Designing a minibinder for NusB

The target is the transcription antitermination protein NusB from Alphaproteobacteria.

Target sequence: MTARPETEDRGESKPANNRSSARLAAVQALYQLDMNDVRVEKVVAEFNRHRLGKEIEGAVYLPADRDLFAGLVRAATQRRADIDALISERLARGWTFERMNATLRALLRAGVAELLTRPDIPARVTVNEFVDVAHGFFAGEEPGFVNKILDGVARAVRPGELA

Starting minibinder: MTEEEFWELNDKIARILLRRLKELDKKGESLSNGKEIIKELLKEEGYDVDDPSDKEKYEIAQMLADSLNDEYLDFVWHVKRARR

All structures and binding effects here are model predictions, and experiments might show something different.

Suppose we put F75Y and W77H into helix 3 of the starting binder. Would that be an upgrade for predicted binding? No, a downgrade. The first edit adds a hydroxyl to an aromatic ring, and the second trades a large ring system for a smaller, more polar one. Neither design can be placed reliably on NusB, so contacts cannot explain the difference. The starting sequence remains our working design.

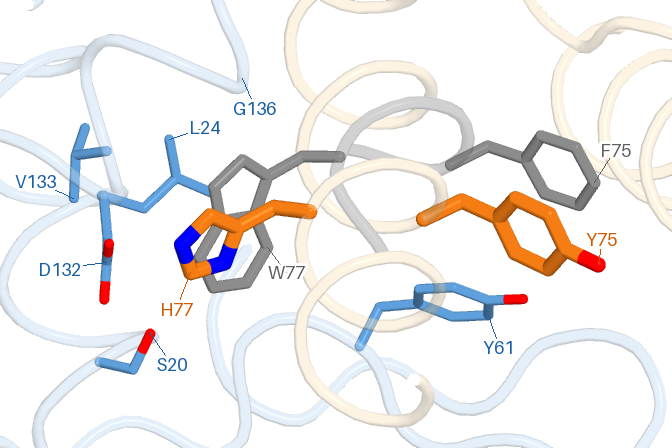
Binder edits F75Y and W77H, with old side chains in gray, new ones in orange, and target residues including L24, Y61 and D132 in blue. In every panel, a dashed line is a polar contact in that particular model; the discussion ignores those that don't recur across predictions.

Is a variant with D70N and D74V predicted to bind worse than the working design? No, it is far better, and both edits are carried forward. With these negative charges gone from helix 3, the binder takes up a well-defined position. Its N70 rests against target Q28 and makes a backbone hydrogen bond to it, while its V74 nestles against target Y61 and L62. Valine plausibly suits that nonpolar patch better than aspartate, which is costly to pull out of water, but this step cannot divide the credit.

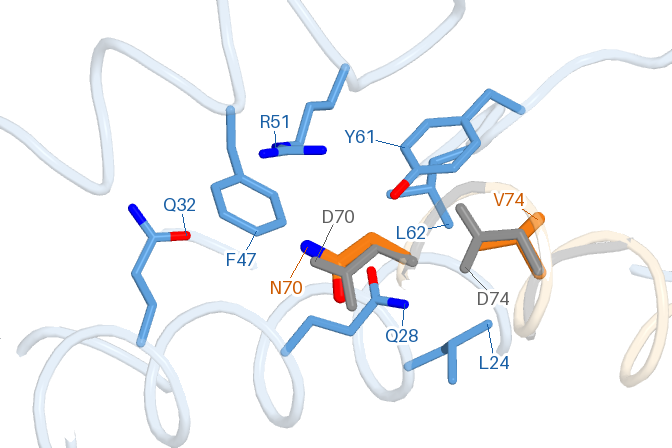
Binder edits D70N and D74V, with target residues including Q28, Y61 and L62.

Can you tell me whether S67W with R84A gains or loses predicted affinity? It loses a great deal, and we keep neither edit. In the working design, S67 on helix 3 hydrogen bonds to target R51, and R84 at the binder's tail forms a salt bridge with target D132. The variant has no dependable placement. Tryptophan may be too bulky for the serine's spot, and alanine cannot pair with a charge, so either edit could be responsible.

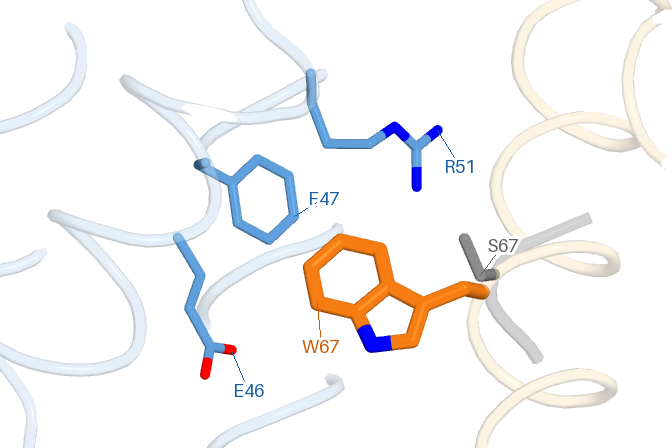
Binder edit S67W beside target E46, F47 and R51.

What verdict would you give D66M, also on helix 3? Unfavourable: predicted binding falls sharply, and the working design stands. Binder D66 has no lasting contact with NusB, yet with methionine there the complex is no longer clearly defined. No lost contact at this position accounts for the result.

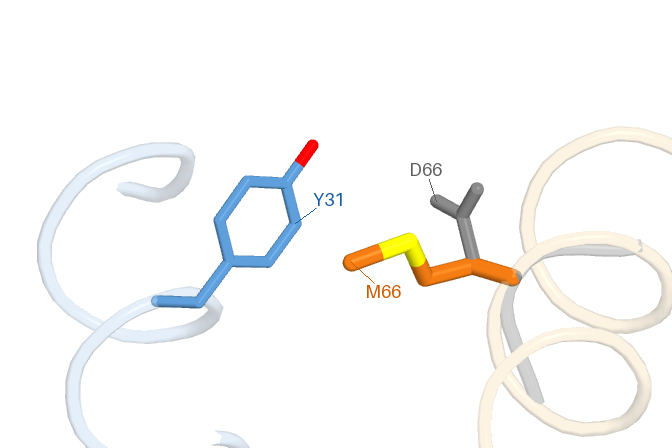
Binder edit D66M near target Y31, with the variant laid onto the earlier design's pose.

Suppose we make L18V on helix 1. Would you expect an upgrade? Yes, modelled binding improves, and V18 joins the working design. Leucine lies against target I56 and E57, and valine keeps those neighbours while adding target Y61. Binder F75 and H78 also come to rest on Y61, as binder E71 leaves it. The shorter side chain may let this target loop settle more closely against both helices.

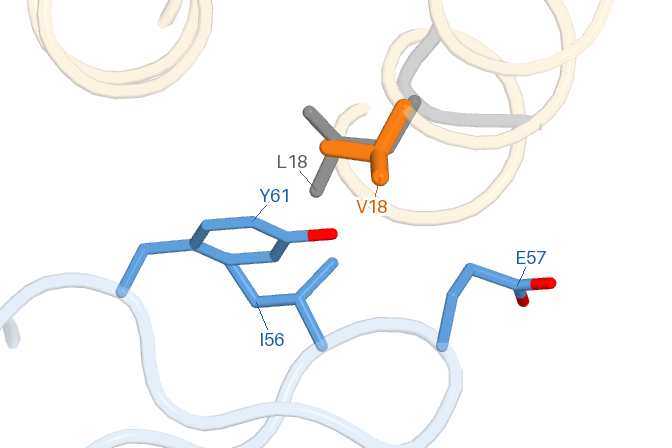
Binder edit L18V with target I56, E57 and Y61.

Is the variant with E71I and L73H on helix 3 worse at binding? No, the predictions are comparable, and the working design stays as it is. Binder position 71 gives up a salt bridge with target K54 for packing against target I56 and Y61 and a backbone hydrogen bond to Y61. Binder H73 touches target F137, as the leucine does, but binder F75 and H78 come off Y61. The gains and losses may simply cancel.

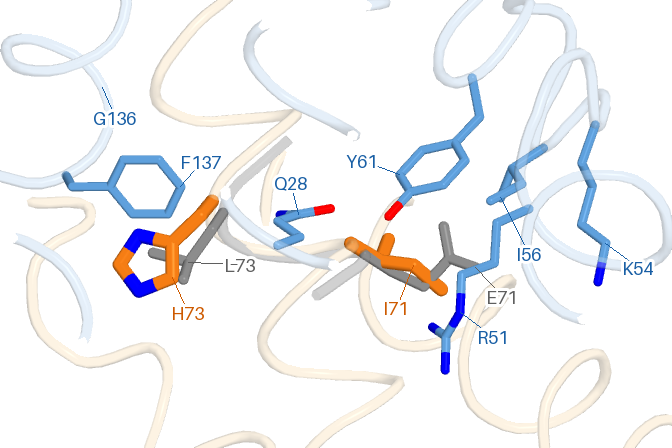
Binder edits E71I and L73H, with target residues including K54, I56, Y61 and F137.

Does D66M gain or lose affinity now that the binder carries V18? It is predicted to lose heavily, so D66 stays. This time the methionine just grazes target Y31, the binder shifts, and its W77 loses contact with target S21. Since the edit fares badly in both backgrounds, aspartate may help orient the binder indirectly, although it makes no steady contact itself.

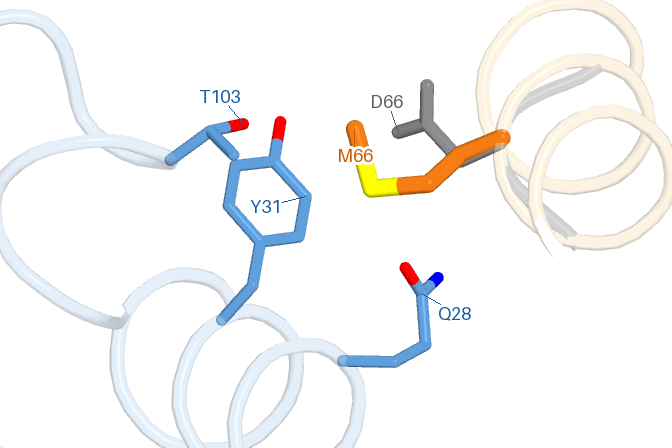
Binder edit D66M with target Q28, Y31 and T103, the earlier binder laid onto the variant's pose.

What is your verdict on W7E with R19N, both on helix 1? Strongly unfavourable: computed binding goes down, and both are set aside. Binder W7 lies across target E46, H50 and R51, while binder R19 leans on target E57 and forms a salt bridge with it. The edits remove the broad ring and the positive charge together, and the variant finds no convincing position on NusB. We cannot tell here which loss matters more.

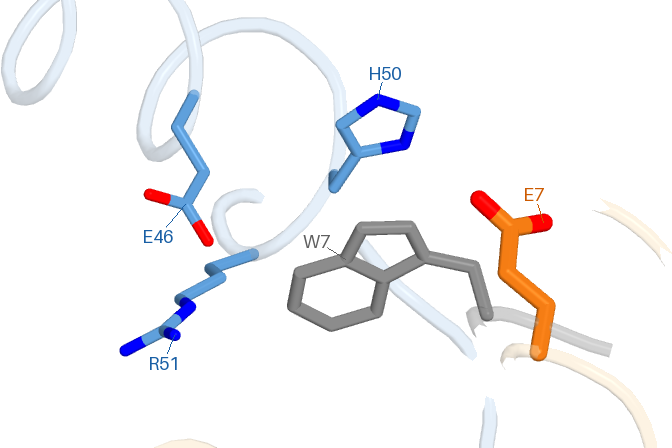
Binder edit W7E with target E46, H50 and R51.

Suppose we swap in W7S alone. Is that an upgrade? No, it is a large predicted downgrade, and W7 stays. Even with binder R19 intact, the complex loses its clear arrangement. Serine is probably too small to cover target E46, H50 and R51, whose side chains offer a large ring surface to lie on despite their polarity. The glutamate of the previous step lacks that ring too.

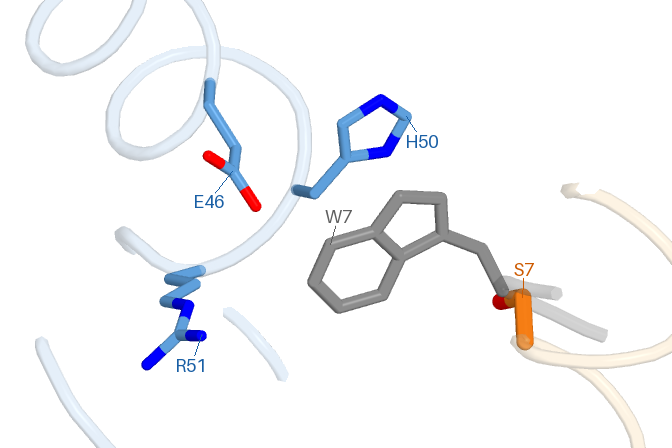
Binder edit W7S with target E46, H50 and R51.

Is N70K, on helix 3, worse than the working design? No, it is predicted to bind better, and we carry it forward. Lysine keeps the packing and backbone hydrogen bond with target Q28, extends along target F47 and R51, and hydrogen bonds to target Q32. Its positive charge comes close to that of R51, which ought to cost something. The long carbon chain and its hydrogen-bonding tip appear to more than repay that cost.

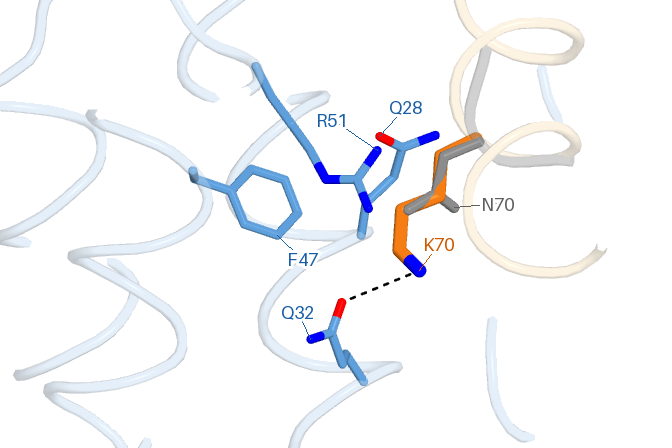
Binder edit N70K among target Q28, Q32, F47 and R51.

Would you say N10M on helix 1 gains or loses affinity? It loses, by a wide predicted margin, so we keep N10. The asparagine only brushes target K54, and methionine finds no steady partner. The binder shifts, however: its E71 switches salt bridges from target K54 to R51, and its W77 loses its hydrogen bonding to target D132. The harm seems to come from this displacement, though the local contacts do not reveal its cause.

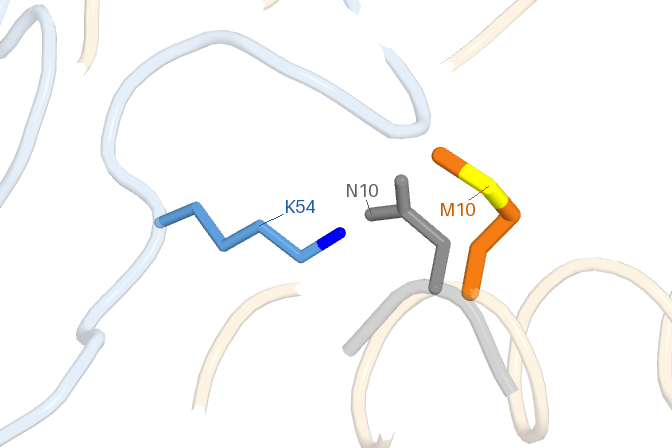
Binder edit N10M near target K54.

What verdict would you give K70R with L73F? Unfavourable: predicted binding goes down, and neither edit is kept. Arginine retains the hydrogen bonds to target Q28 and Q32 and the like charge near R51, but gives up the packing against F47 and R51. Binder F73 still meets target F137. Further along helix 3, W77 loses its hydrogen bonding to target D132, and K80 its bond to the backbone of target H135. Either larger side chain might nudge the helix out of place.

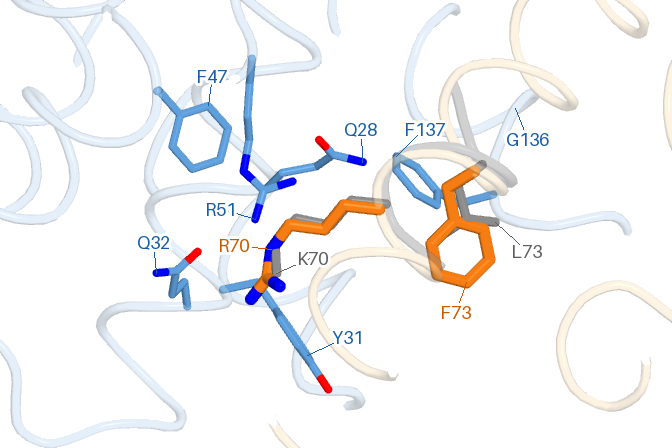
Binder edits K70R and L73F, with target residues including Q28, Q32, R51 and F137.

Suppose we try K70L. Would that be an upgrade? No, it is a downgrade in modelled binding, and K70 remains. Leucine removes the like charge near target R51 and keeps the contacts with target Q28. But it cannot hydrogen bond to Q32, and it no longer lies against F47 and R51. Binder W77 also loses a hydrogen bond to target D132. The site appears to reward lysine's reach and polar tip over a purely hydrophobic side chain.

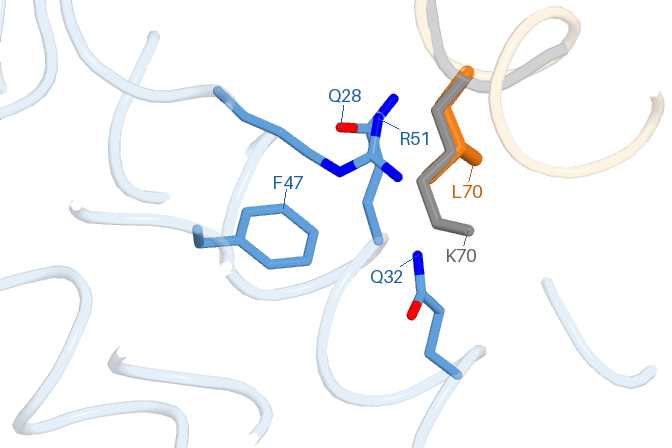
Binder edit K70L among target Q28, Q32, F47 and R51.

Is R81H, near the end of helix 3, worse at binding than the working design? Yes, it is predicted to be worse, so R81 stays. Arginine rests against target D132 in a salt bridge, whereas the shorter, mostly neutral histidine only skims target N17. Binder W77 also loses its hydrogen bonding to D132, and binder V74 comes away from target L24. The salt bridge may therefore help seat this whole stretch of helix.

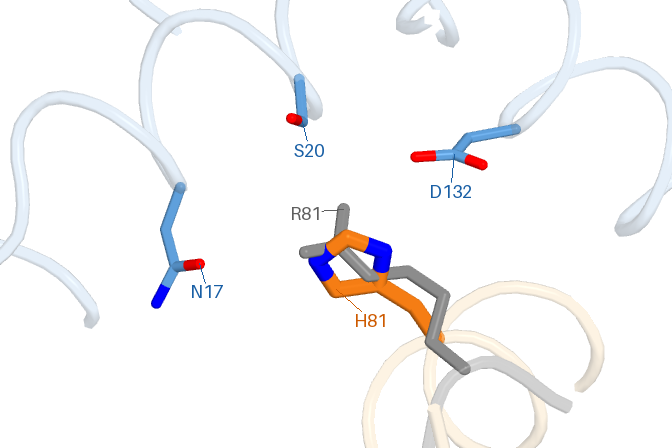
Binder edit R81H with target N17, S20 and D132.

Can you tell me whether K70E with W77Y gains or loses affinity? The predicted loss is large, and we keep neither. Glutamate forms a salt bridge with target R51 and still hydrogen bonds to target Q32, but lacks lysine's packing against F47 and R51. Tyrosine keeps contact with target L24, G136 and the D132 side chain, but loses S20, S21 and the D132 backbone. Binder V18 and H78 also let go of target Y61. Whichever edit is to blame, an attractive charge pair does not rescue the combination.

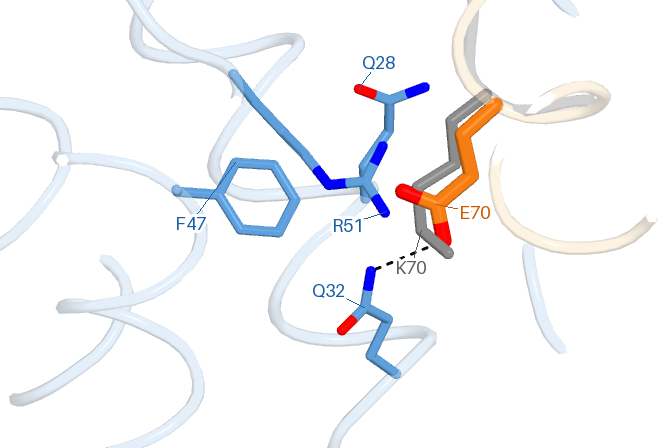
Binder edit K70E among target Q28, Q32, F47 and R51.

How would you judge V74H with R84N? Very unfavourable: computed binding drops, and the working design is unchanged. Histidine gains a hydrogen bond to target Q28 and still touches L24 and L62, but loses valine's contact with Y61. Asparagine at the tail gives up both the salt bridge with target D132 and the packing against H135. Binder W77 also stops hydrogen bonding to D132, and binder R15 leaves target E57. Both steps that replace R84 fare badly, although neither isolates it.

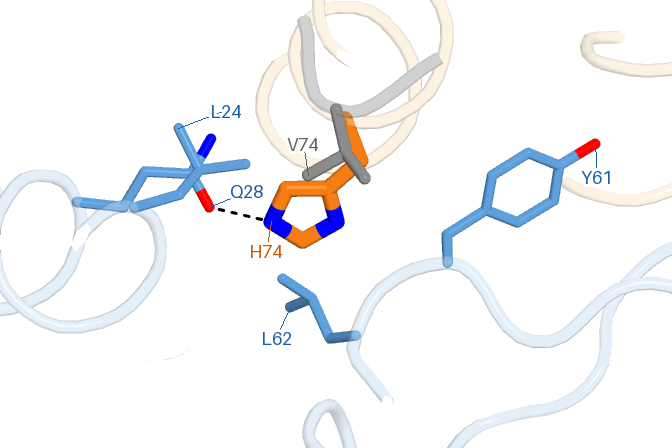
Binder edit V74H with target L24, Q28, Y61 and L62.

Suppose we combine A14I on helix 1 with R81A. Is that an upgrade? No, the prediction is a downgrade, and both edits are dropped. Isoleucine sits against target I56, which alanine hardly reaches, and binder E71 gains a salt bridge with target R51. But position 81 loses its salt bridge with target D132, and binder R15, V18 and V74 lose contact with target E57, Y61 and L24, respectively. The result echoes R81H, while the effect of A14I alone remains unknown.

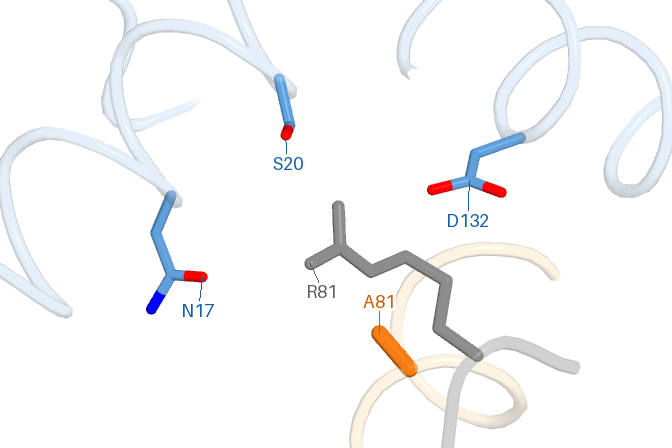
Binder edit R81A with target N17, S20 and D132.

The best design overall carries L18V, D70K (by way of N70) and D74V, and is predicted to bind far better than the start, with a well-defined interface.

Final sequence: MTEEEFWELNDKIARILVRRLKELDKKGESLSNGKEIIKELLKEEGYDVDDPSDKEKYEIAQMLADSLNKEYLVFVWHVKRARR

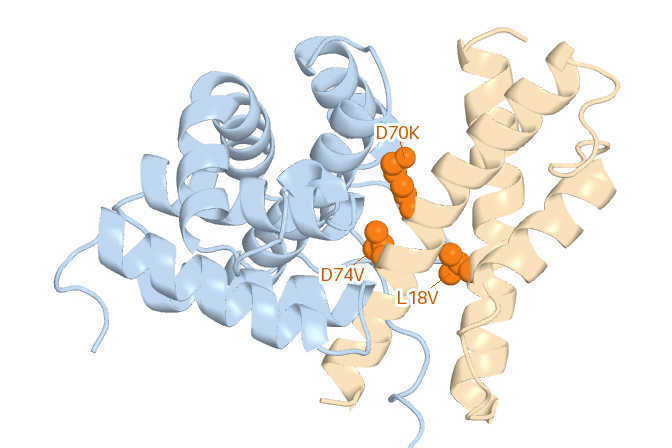
The whole final complex, with NusB in pale blue, the binder in pale orange, and the side chains that differ from the start as orange spheres.

So what does NusB want from a binder? Along helix 3, the predictions favor lysine at 70, reaching across target Q28, F47 and R51 and hydrogen bonding to Q32, and a compact nonpolar residue at 74 against target L24, Y61 and L62. They favor arginine at 81 paired with target D132. The best design also engages D132 through W77 and R84, and target R51 through the small, polar S67, though these residues, like V74, are tested only in paired edits.

On helix 1, the predictions favor a broad aromatic ring at 7 over target E46, H50 and R51, and valine over leucine at 18 against target I56, E57 and Y61, with binder R19 supplying a positive partner for E57. They argue against acidic residues at 70 and 74 together, against shortening the arginines that face target D132, and against methionine at binder positions 10 or 66, where a residue that scarcely meets the target can still unsettle the whole interface.